Interviewer: The target is the flagellar protein FlbD from Enterococcus.

Target sequence: MIKLTGITGKIFYLNPDLIYRMEEVPDTTITLVDGKSLVVKEEAFTVVQRIIHYRRQTYHQPVEELINKDCVE

Starting minibinder: SRMEIARALKNYLREAFRNNPPKSEVELNQFIGESVDVAELVSSERAFVNIVARGAKMVYPGLSESERRRAARRIWQIIKALQ

The predicted pose of the binder on its target:
């Protein structure tokens, strides 16, 4: 789960696996796989960093490890 | 594949910024991986460039904003060409 802040300042938690796409125009809008859209106060950069951090905690082979293996070769 | 994309990005960045080396190899690899992840999450080149150019500042502190945005656009092109 990642922590987000709605436009009213209300805090909620979102499973990043439900995210289909996101955009910043200028507000950060998150479109879910069910087609619903959420507007959050966080910048798109911040949301992406939280998603990436969540993925590292959930998955065992992040892209960084694959790049490191390639570089050793 | 993700591996092919990552290799292409690393080759581009090392050549493009030979005179402006990254802060570290670890941070460069993290930046490359994050750039691939961002391309999967955002719907437009504009959103991609805004996010990735900001991330590039941590890896290449000596680059100007215009240089970082230009690199981000090229990274987007490379990723999209190999998907």
């Amino acid at each position: 789960m990642i922590k987000l802040t709605g436009i009213t300042g209300k805090i909620f938690y979102l499973n990043p696996d439900l995210i289909y796409r996101m955009e910043e125009v200028p507000d950060t809008t998150i479109t879910l796989v069910d087609g619903k859209s959420l507007v959050v106060k966080e910048e798109a950069f911040t949301v992406v960093q939280r998603i990436i951090h969540y993925r590292r905690q959930t998955y065992h082979q992040p892209v960084e490890e694959l790049i490191n293996k390639d570089c050793v070769e | 594949s993700r591996m092919e994309i990552a290799r292409a990005l690393k080759n581009y960045l090392r050549e493009a910024f030979r005179n402006n080396p990254p802060k570290s190899e670890v941070e460069l690899n993290q930046f490359i991986g994050e750039s691939v992840d961002v391309a999967e999450l955002v719907s437009s080149e504009r959103a991609f460039v805004n996010i990735v150019a900001r991330g590039a500042k941590m890896v290449y502190p000596g680059l100007s904003e215009s240089e970082r945005r230009r690199a981000a656009r090229r990274i987007w092109q490379i990723i999209k060409a190999l998907q």

Designer: Every structure and binding effect discussed here is computed, and none has been measured.

Interviewer: The binder's Arg54, in helix 3, forms a salt bridge with the target's Glu43 and lies against Phe45. Does Arg54Ser gain or lose affinity?

Designer: It loses predicted affinity, and no reliable bound arrangement emerges. Serine is short and uncharged, so it probably replaces neither the salt bridge nor the packing.

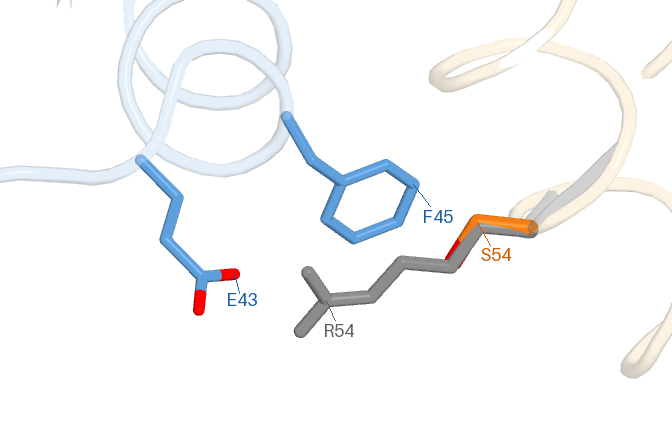
Arg54Ser laid onto the template's pose by target Glu43 and Phe45, with the old side chain gray, the new one orange and target residues blue. In every panel, a dashed line is a polar contact in that particular model; the text counts only contacts that most of the models share.

Interviewer: The binder's Glu25, in helix 2, has no lasting target contact. Does Glu25Ala improve binding?

Designer: No, it's predicted to be roughly neutral. Alanine makes no stable contact either, so the acid seems dispensable.

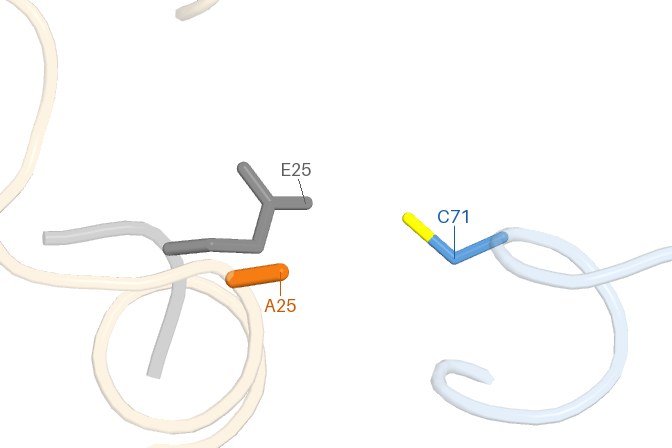
Glu25Ala near target Cys71.

Interviewer: How would you categorise Glu25Tyr, at that same unengaged position?

Designer: Affinity-neutral, as modelled. Even a large aromatic ring finds no steady partner there.

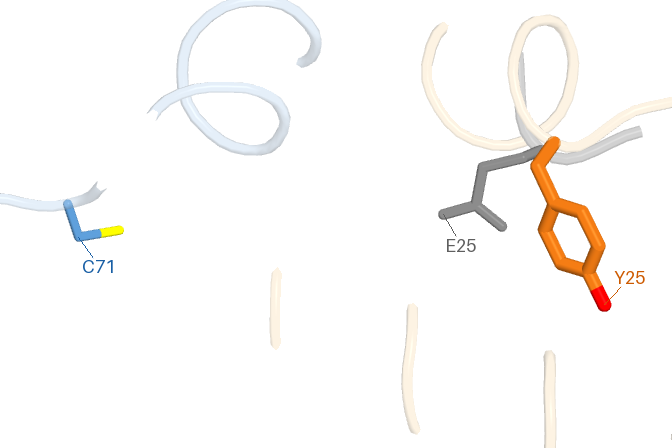
Glu25Tyr near target Cys71.

Interviewer: The binder's Leu41, in helix 2, rests against the target's Ile51 and hydrogen-bonds to Met22, backbone to backbone. With Leu41Glu, does the binder hold on differently?

Designer: Yes, its predicted hold is far weaker, with no dependable placement on the target. Burying a charge against a hydrophobic surface is probably costly.

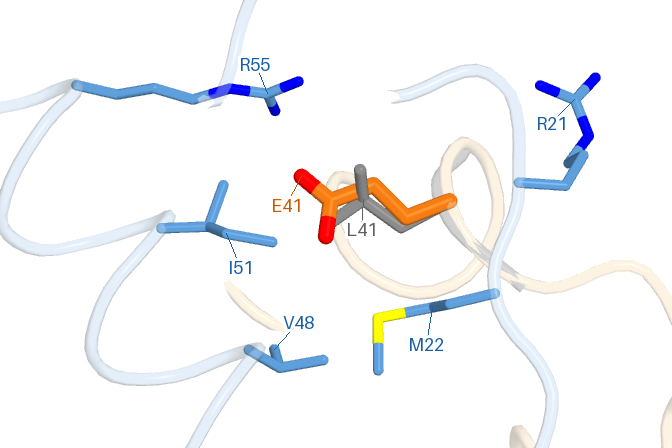
Leu41Glu laid onto the template's pose by target Arg21, Met22, Val48, Ile51 and Arg55.

Interviewer: The binder's Ala6, in helix 1, just grazes the target's Ile67. Does Ala6Tyr gain or lose affinity?

Designer: Neither; computed affinity is conserved. The ring settles against the target's Val63 and Ile67, and the binder's Asn29 picks up target Glu64. Added contact apparently needn't bring a gain, and alanine stays.

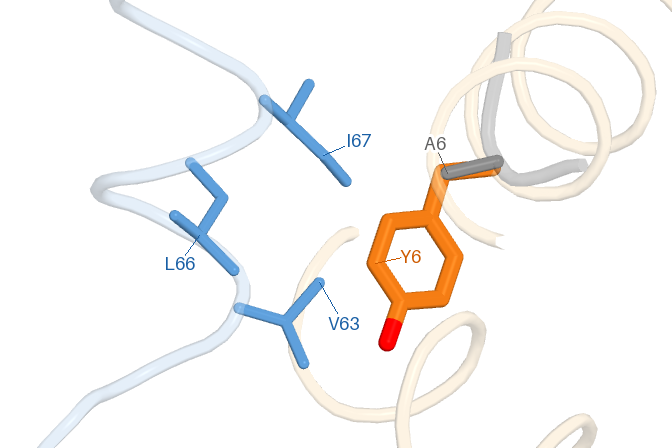
Ala6Tyr beside target Val63, Leu66 and Ile67.

Interviewer: The binder's Glu34, in helix 2, touches the target's Ile52 and pairs with Arg56, but sits near the like charge of Glu64. Does Glu34Tyr improve binding?

Designer: Yes, in the prediction, and this mutant becomes the template. Tyrosine keeps the Ile52 contact, while the Arg56 salt bridge goes, as does one between the binder's Asp37 and target Arg55. Relief from repulsion and a better match to the hydrophobic isoleucine may outweigh those losses.

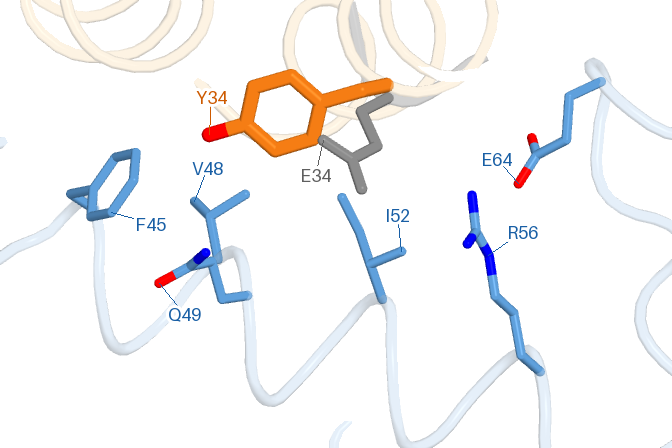
Glu34Tyr among target Phe45, Val48, Gln49, Ile52, Arg56 and Glu64.

Interviewer: In this template, the binder's Leu41 touches target Val48 as well as Ile51, and keeps its backbone bond to Met22. How would you categorise Leu41Glu here?

Designer: Strongly affinity-reducing, by prediction. Again the complex has no trustworthy arrangement, probably because that hydrophobic patch still cannot accommodate an acid.

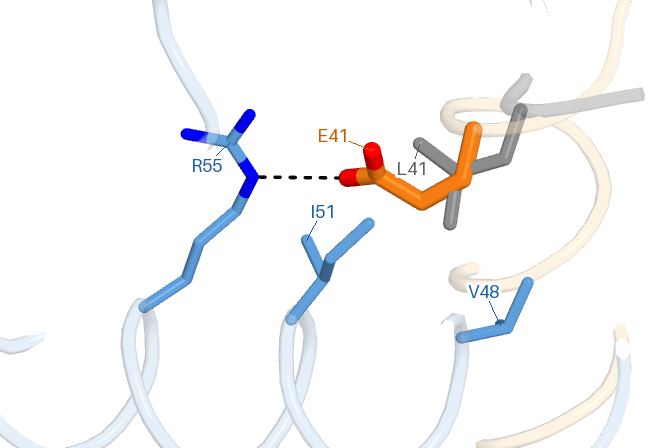
Leu41Glu near target Val48, Ile51 and Arg55.

Interviewer: The binder's Arg2, in helix 1, only brushes target Val63. Does Arg2Gln alter the hold?

Designer: Not really; the modelled hold is as before. Glutamine has no steady contact, while the binder's Ile51 gains one with target Val48. The arginine seems to contribute little, but it stays.

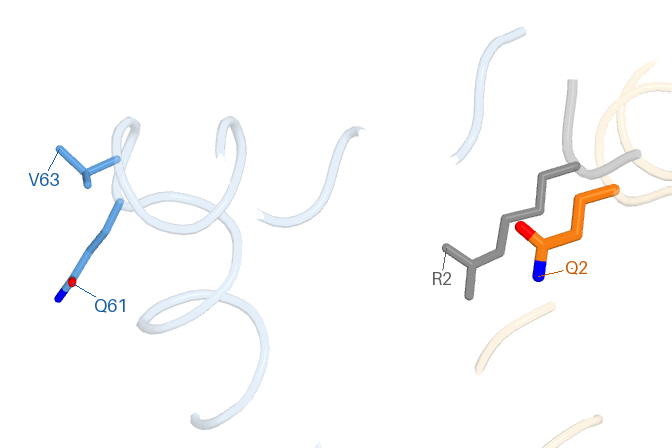
Arg2Gln near target Gln61 and Val63.

Interviewer: The binder's Ser43, in a loop, lies against the target's Arg21, hydrogen-bonds to Glu23 and pairs its backbone with Met22. Does Ser43Arg gain or lose affinity?

Designer: It loses a great deal of predicted affinity, and its placement becomes uncertain. A small residue probably lets the loop approach the target's strand, whereas arginine could crowd it and repel Arg21.

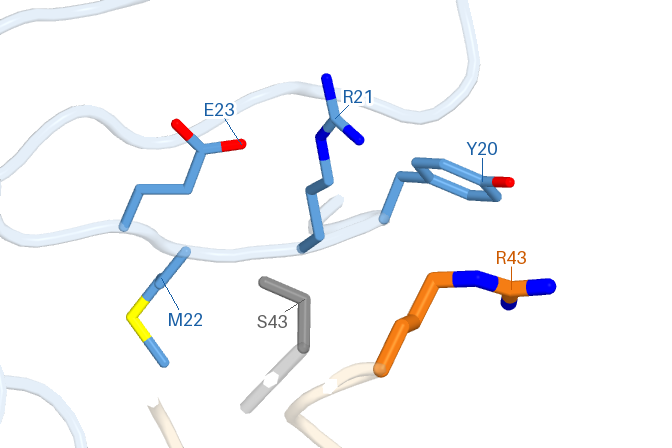
Ser43Arg beside target Tyr20, Arg21, Met22 and Glu23.

Interviewer: Back to the binder's Leu41, with its contacts to target Val48, Ile51 and Met22. Does Leu41Ala improve binding?

Designer: No, predicted binding is far worse, with no convincing bound structure. Alanine adds no charge and can still make backbone bonds, so leucine's hydrophobic bulk itself seems necessary. Its loss may also explain much of the glutamate result.

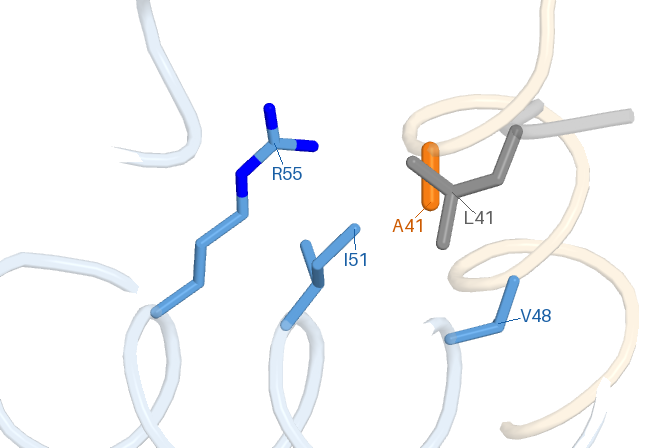
Leu41Ala near target Val48, Ile51 and Arg55.

Interviewer: The binder's Glu25 still has no steady partner. Which category fits Glu25Lys?

Designer: Affinity-neutral, as computed, so glutamate stays. Lysine finds no partner either, though the binder's Ile51 gains contact with target Val48. This position seems indifferent to size and charge.

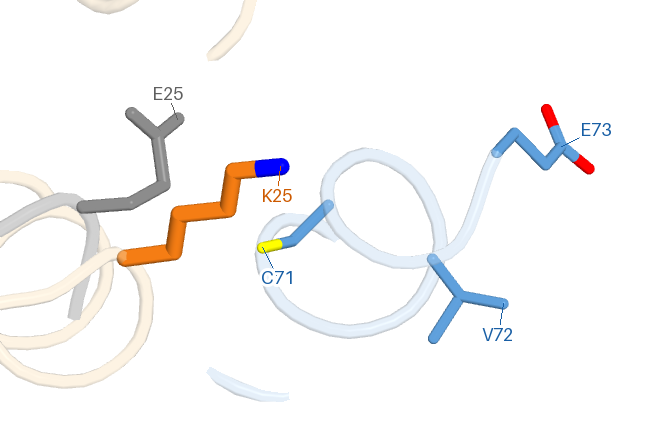
Glu25Lys near target Cys71, Val72 and Glu73.

Interviewer: The binder's Asp37, in helix 2, now simply rests on target Ile52. Does Asp37Glu alter the hold?

Designer: Yes, it's predicted to hold on better, and the template takes this change. Glutamate forms salt bridges with the target's Arg55 and Arg56, probably thanks to its extra methylene of reach. That seems to outweigh like charges approaching: Glu37 near target Glu64, and the binder's Arg2 near target Arg55. The binder's Ile51 also meets target Val48.

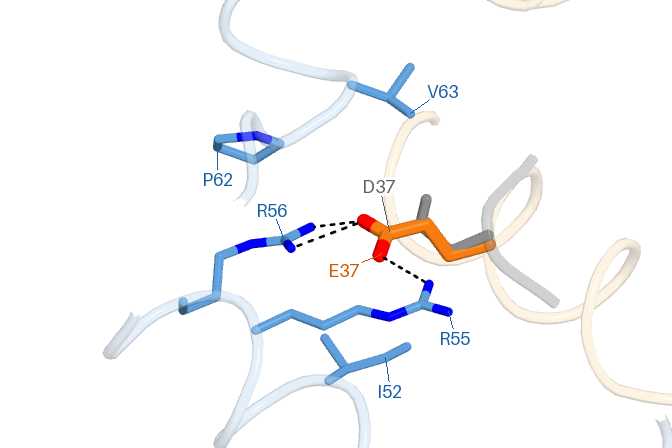
Asp37Glu among target Ile52, Arg55, Arg56, Pro62 and Val63.

Interviewer: The binder's Ala47, in helix 3, makes no consistent target contact. Does Ala47Leu gain or lose affinity?

Designer: It gains predicted affinity and is carried forward. Leucine nestles against the target's Met22, Glu23, Glu24 and Ala44, although the binder's Leu41 loses touch with target Val48. It probably fills space between strand and helix that alanine leaves empty.

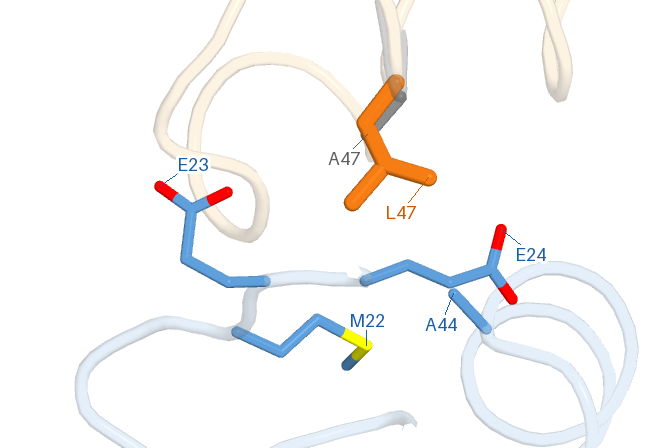
Ala47Leu beside target Met22, Glu23, Glu24 and Ala44.

Interviewer: The binder's Glu4, in helix 1, has no stable contact with the target. Does Glu4Ser improve binding?

Designer: Yes, the prediction improves, and serine joins the template. It has no steady contact either, so the contacts don't explain the gain.

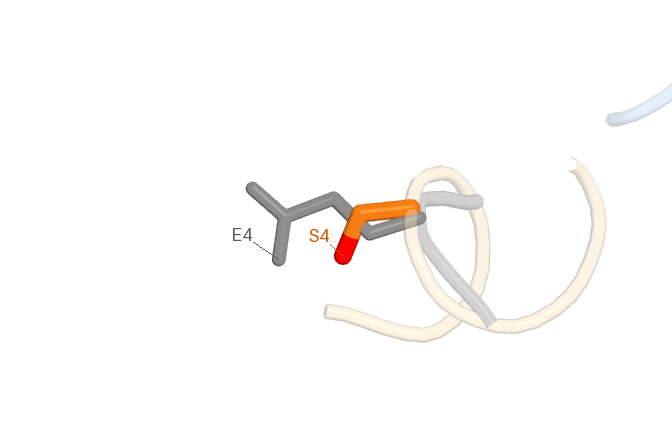
Glu4Ser, with no target residue near enough to draw.

Interviewer: The binder's Glu37 now bridges target Arg55 and Arg56, touches Val63 and lies near Glu64. How would you categorise Glu37Leu?

Designer: Sharply affinity-reducing, as modelled. Leucine rests on target Ile52, and the salt bridges vanish. The binder's Leu41 trades packing on target Ile51 for Met22, its Ser43 loses the backbone bond to Met22, and its Arg2 leaves target Arg55. Losing the charge pairing seems to unsettle the wider interface.

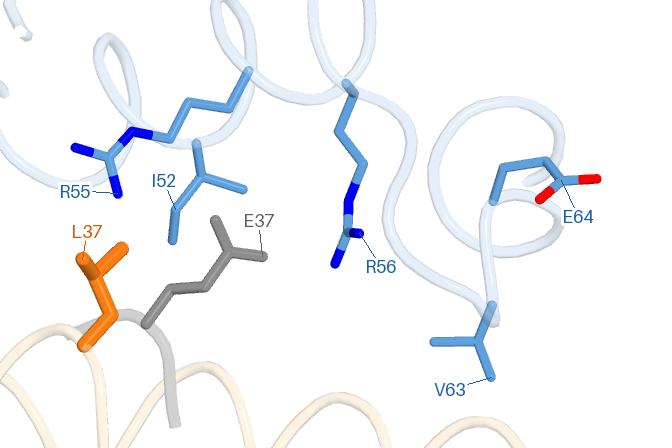
Glu37Leu among target Ile52, Arg55, Arg56, Val63 and Glu64.

Interviewer: The binder's Leu47 sits against target Met22, Glu23, Glu24 and Ala44. Does Leu47Ile alter the hold?

Designer: Yes, it's predicted to lose hold. Isoleucine keeps target Glu23 and Glu24 but misses Met22 and Ala44. It is the same size as leucine but branches nearer the backbone, so shape probably matters.

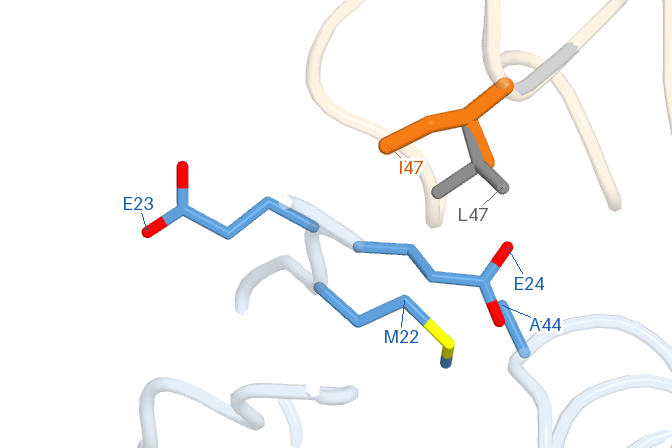
Leu47Ile beside target Met22, Glu23, Glu24 and Ala44.

Interviewer: Take the binder's Glu37 again, paired with target Arg55 and Arg56 and touching Val63. Does Glu37Ser gain or lose affinity?

Designer: It loses computed affinity. Serine touches only target Ile52, and the binder's Arg2 again moves away from target Arg55. Alongside aspartate and leucine, this suggests the position needs both negative charge and reach.

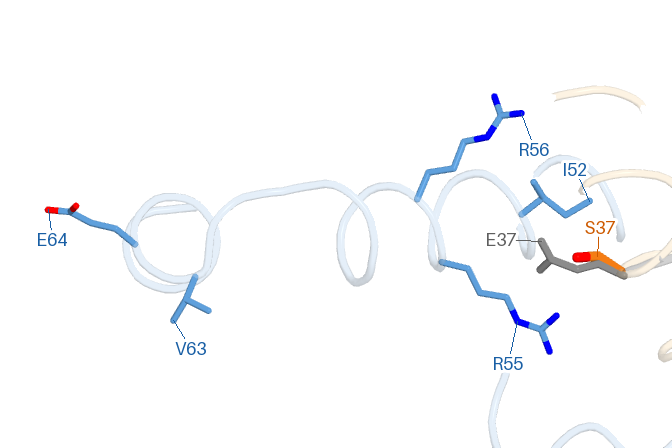
Glu37Ser among target Ile52, Arg55, Arg56, Val63 and Glu64.

Interviewer: Which design comes out best overall?

Designer: The one carrying Glu4Ser/Glu34Tyr/Asp37Glu/Ala47Leu. It is predicted to bind far better than the starting design, and its interface is modelled with confidence.

Final sequence: SRMSIARALKNYLREAFRNNPPKSEVELNQFIGYSVEVAELVSSERLFVNIVARGAKMVYPGLSESERRRAARRIWQIIKALQ

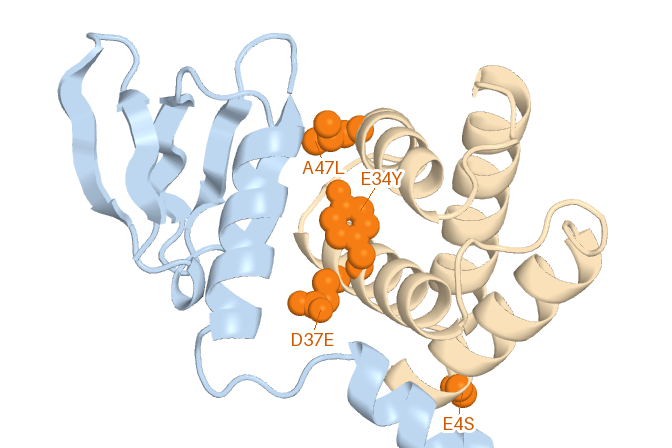
The whole final complex, with the target pale blue, the binder pale orange and side chains that differ from the start as orange spheres.

Interviewer: So what does this target want from a binder?

Designer: The predictions favor a hydrophobic centre flanked by well-placed charges. The binder's Leu41 belongs against target Ile51, and Leu47 between target Met22 and Ala44. The binder's Ile51 covers target Ala44, Phe45 and Val48, though no mutant tests it. A small Ser43 suits the binder's loop, which joins Leu41 in backbone bonding to target Met22.

Around that centre, they favor the binder's Arg54 facing target Glu43, a long acid at binder position 37 reaching target Arg55 and Arg56, and tyrosine over glutamate at binder position 34, against target Ile52. Serine at binder position 4 is preferred for no evident reason, while positions 2, 6 and 25 are indifferent to the changes tried.

On the binder, the predictions advise against shrinking or charging Leu41, putting arginine at 43, swapping Leu47 for isoleucine, or giving up the salt bridges at 37 and 54.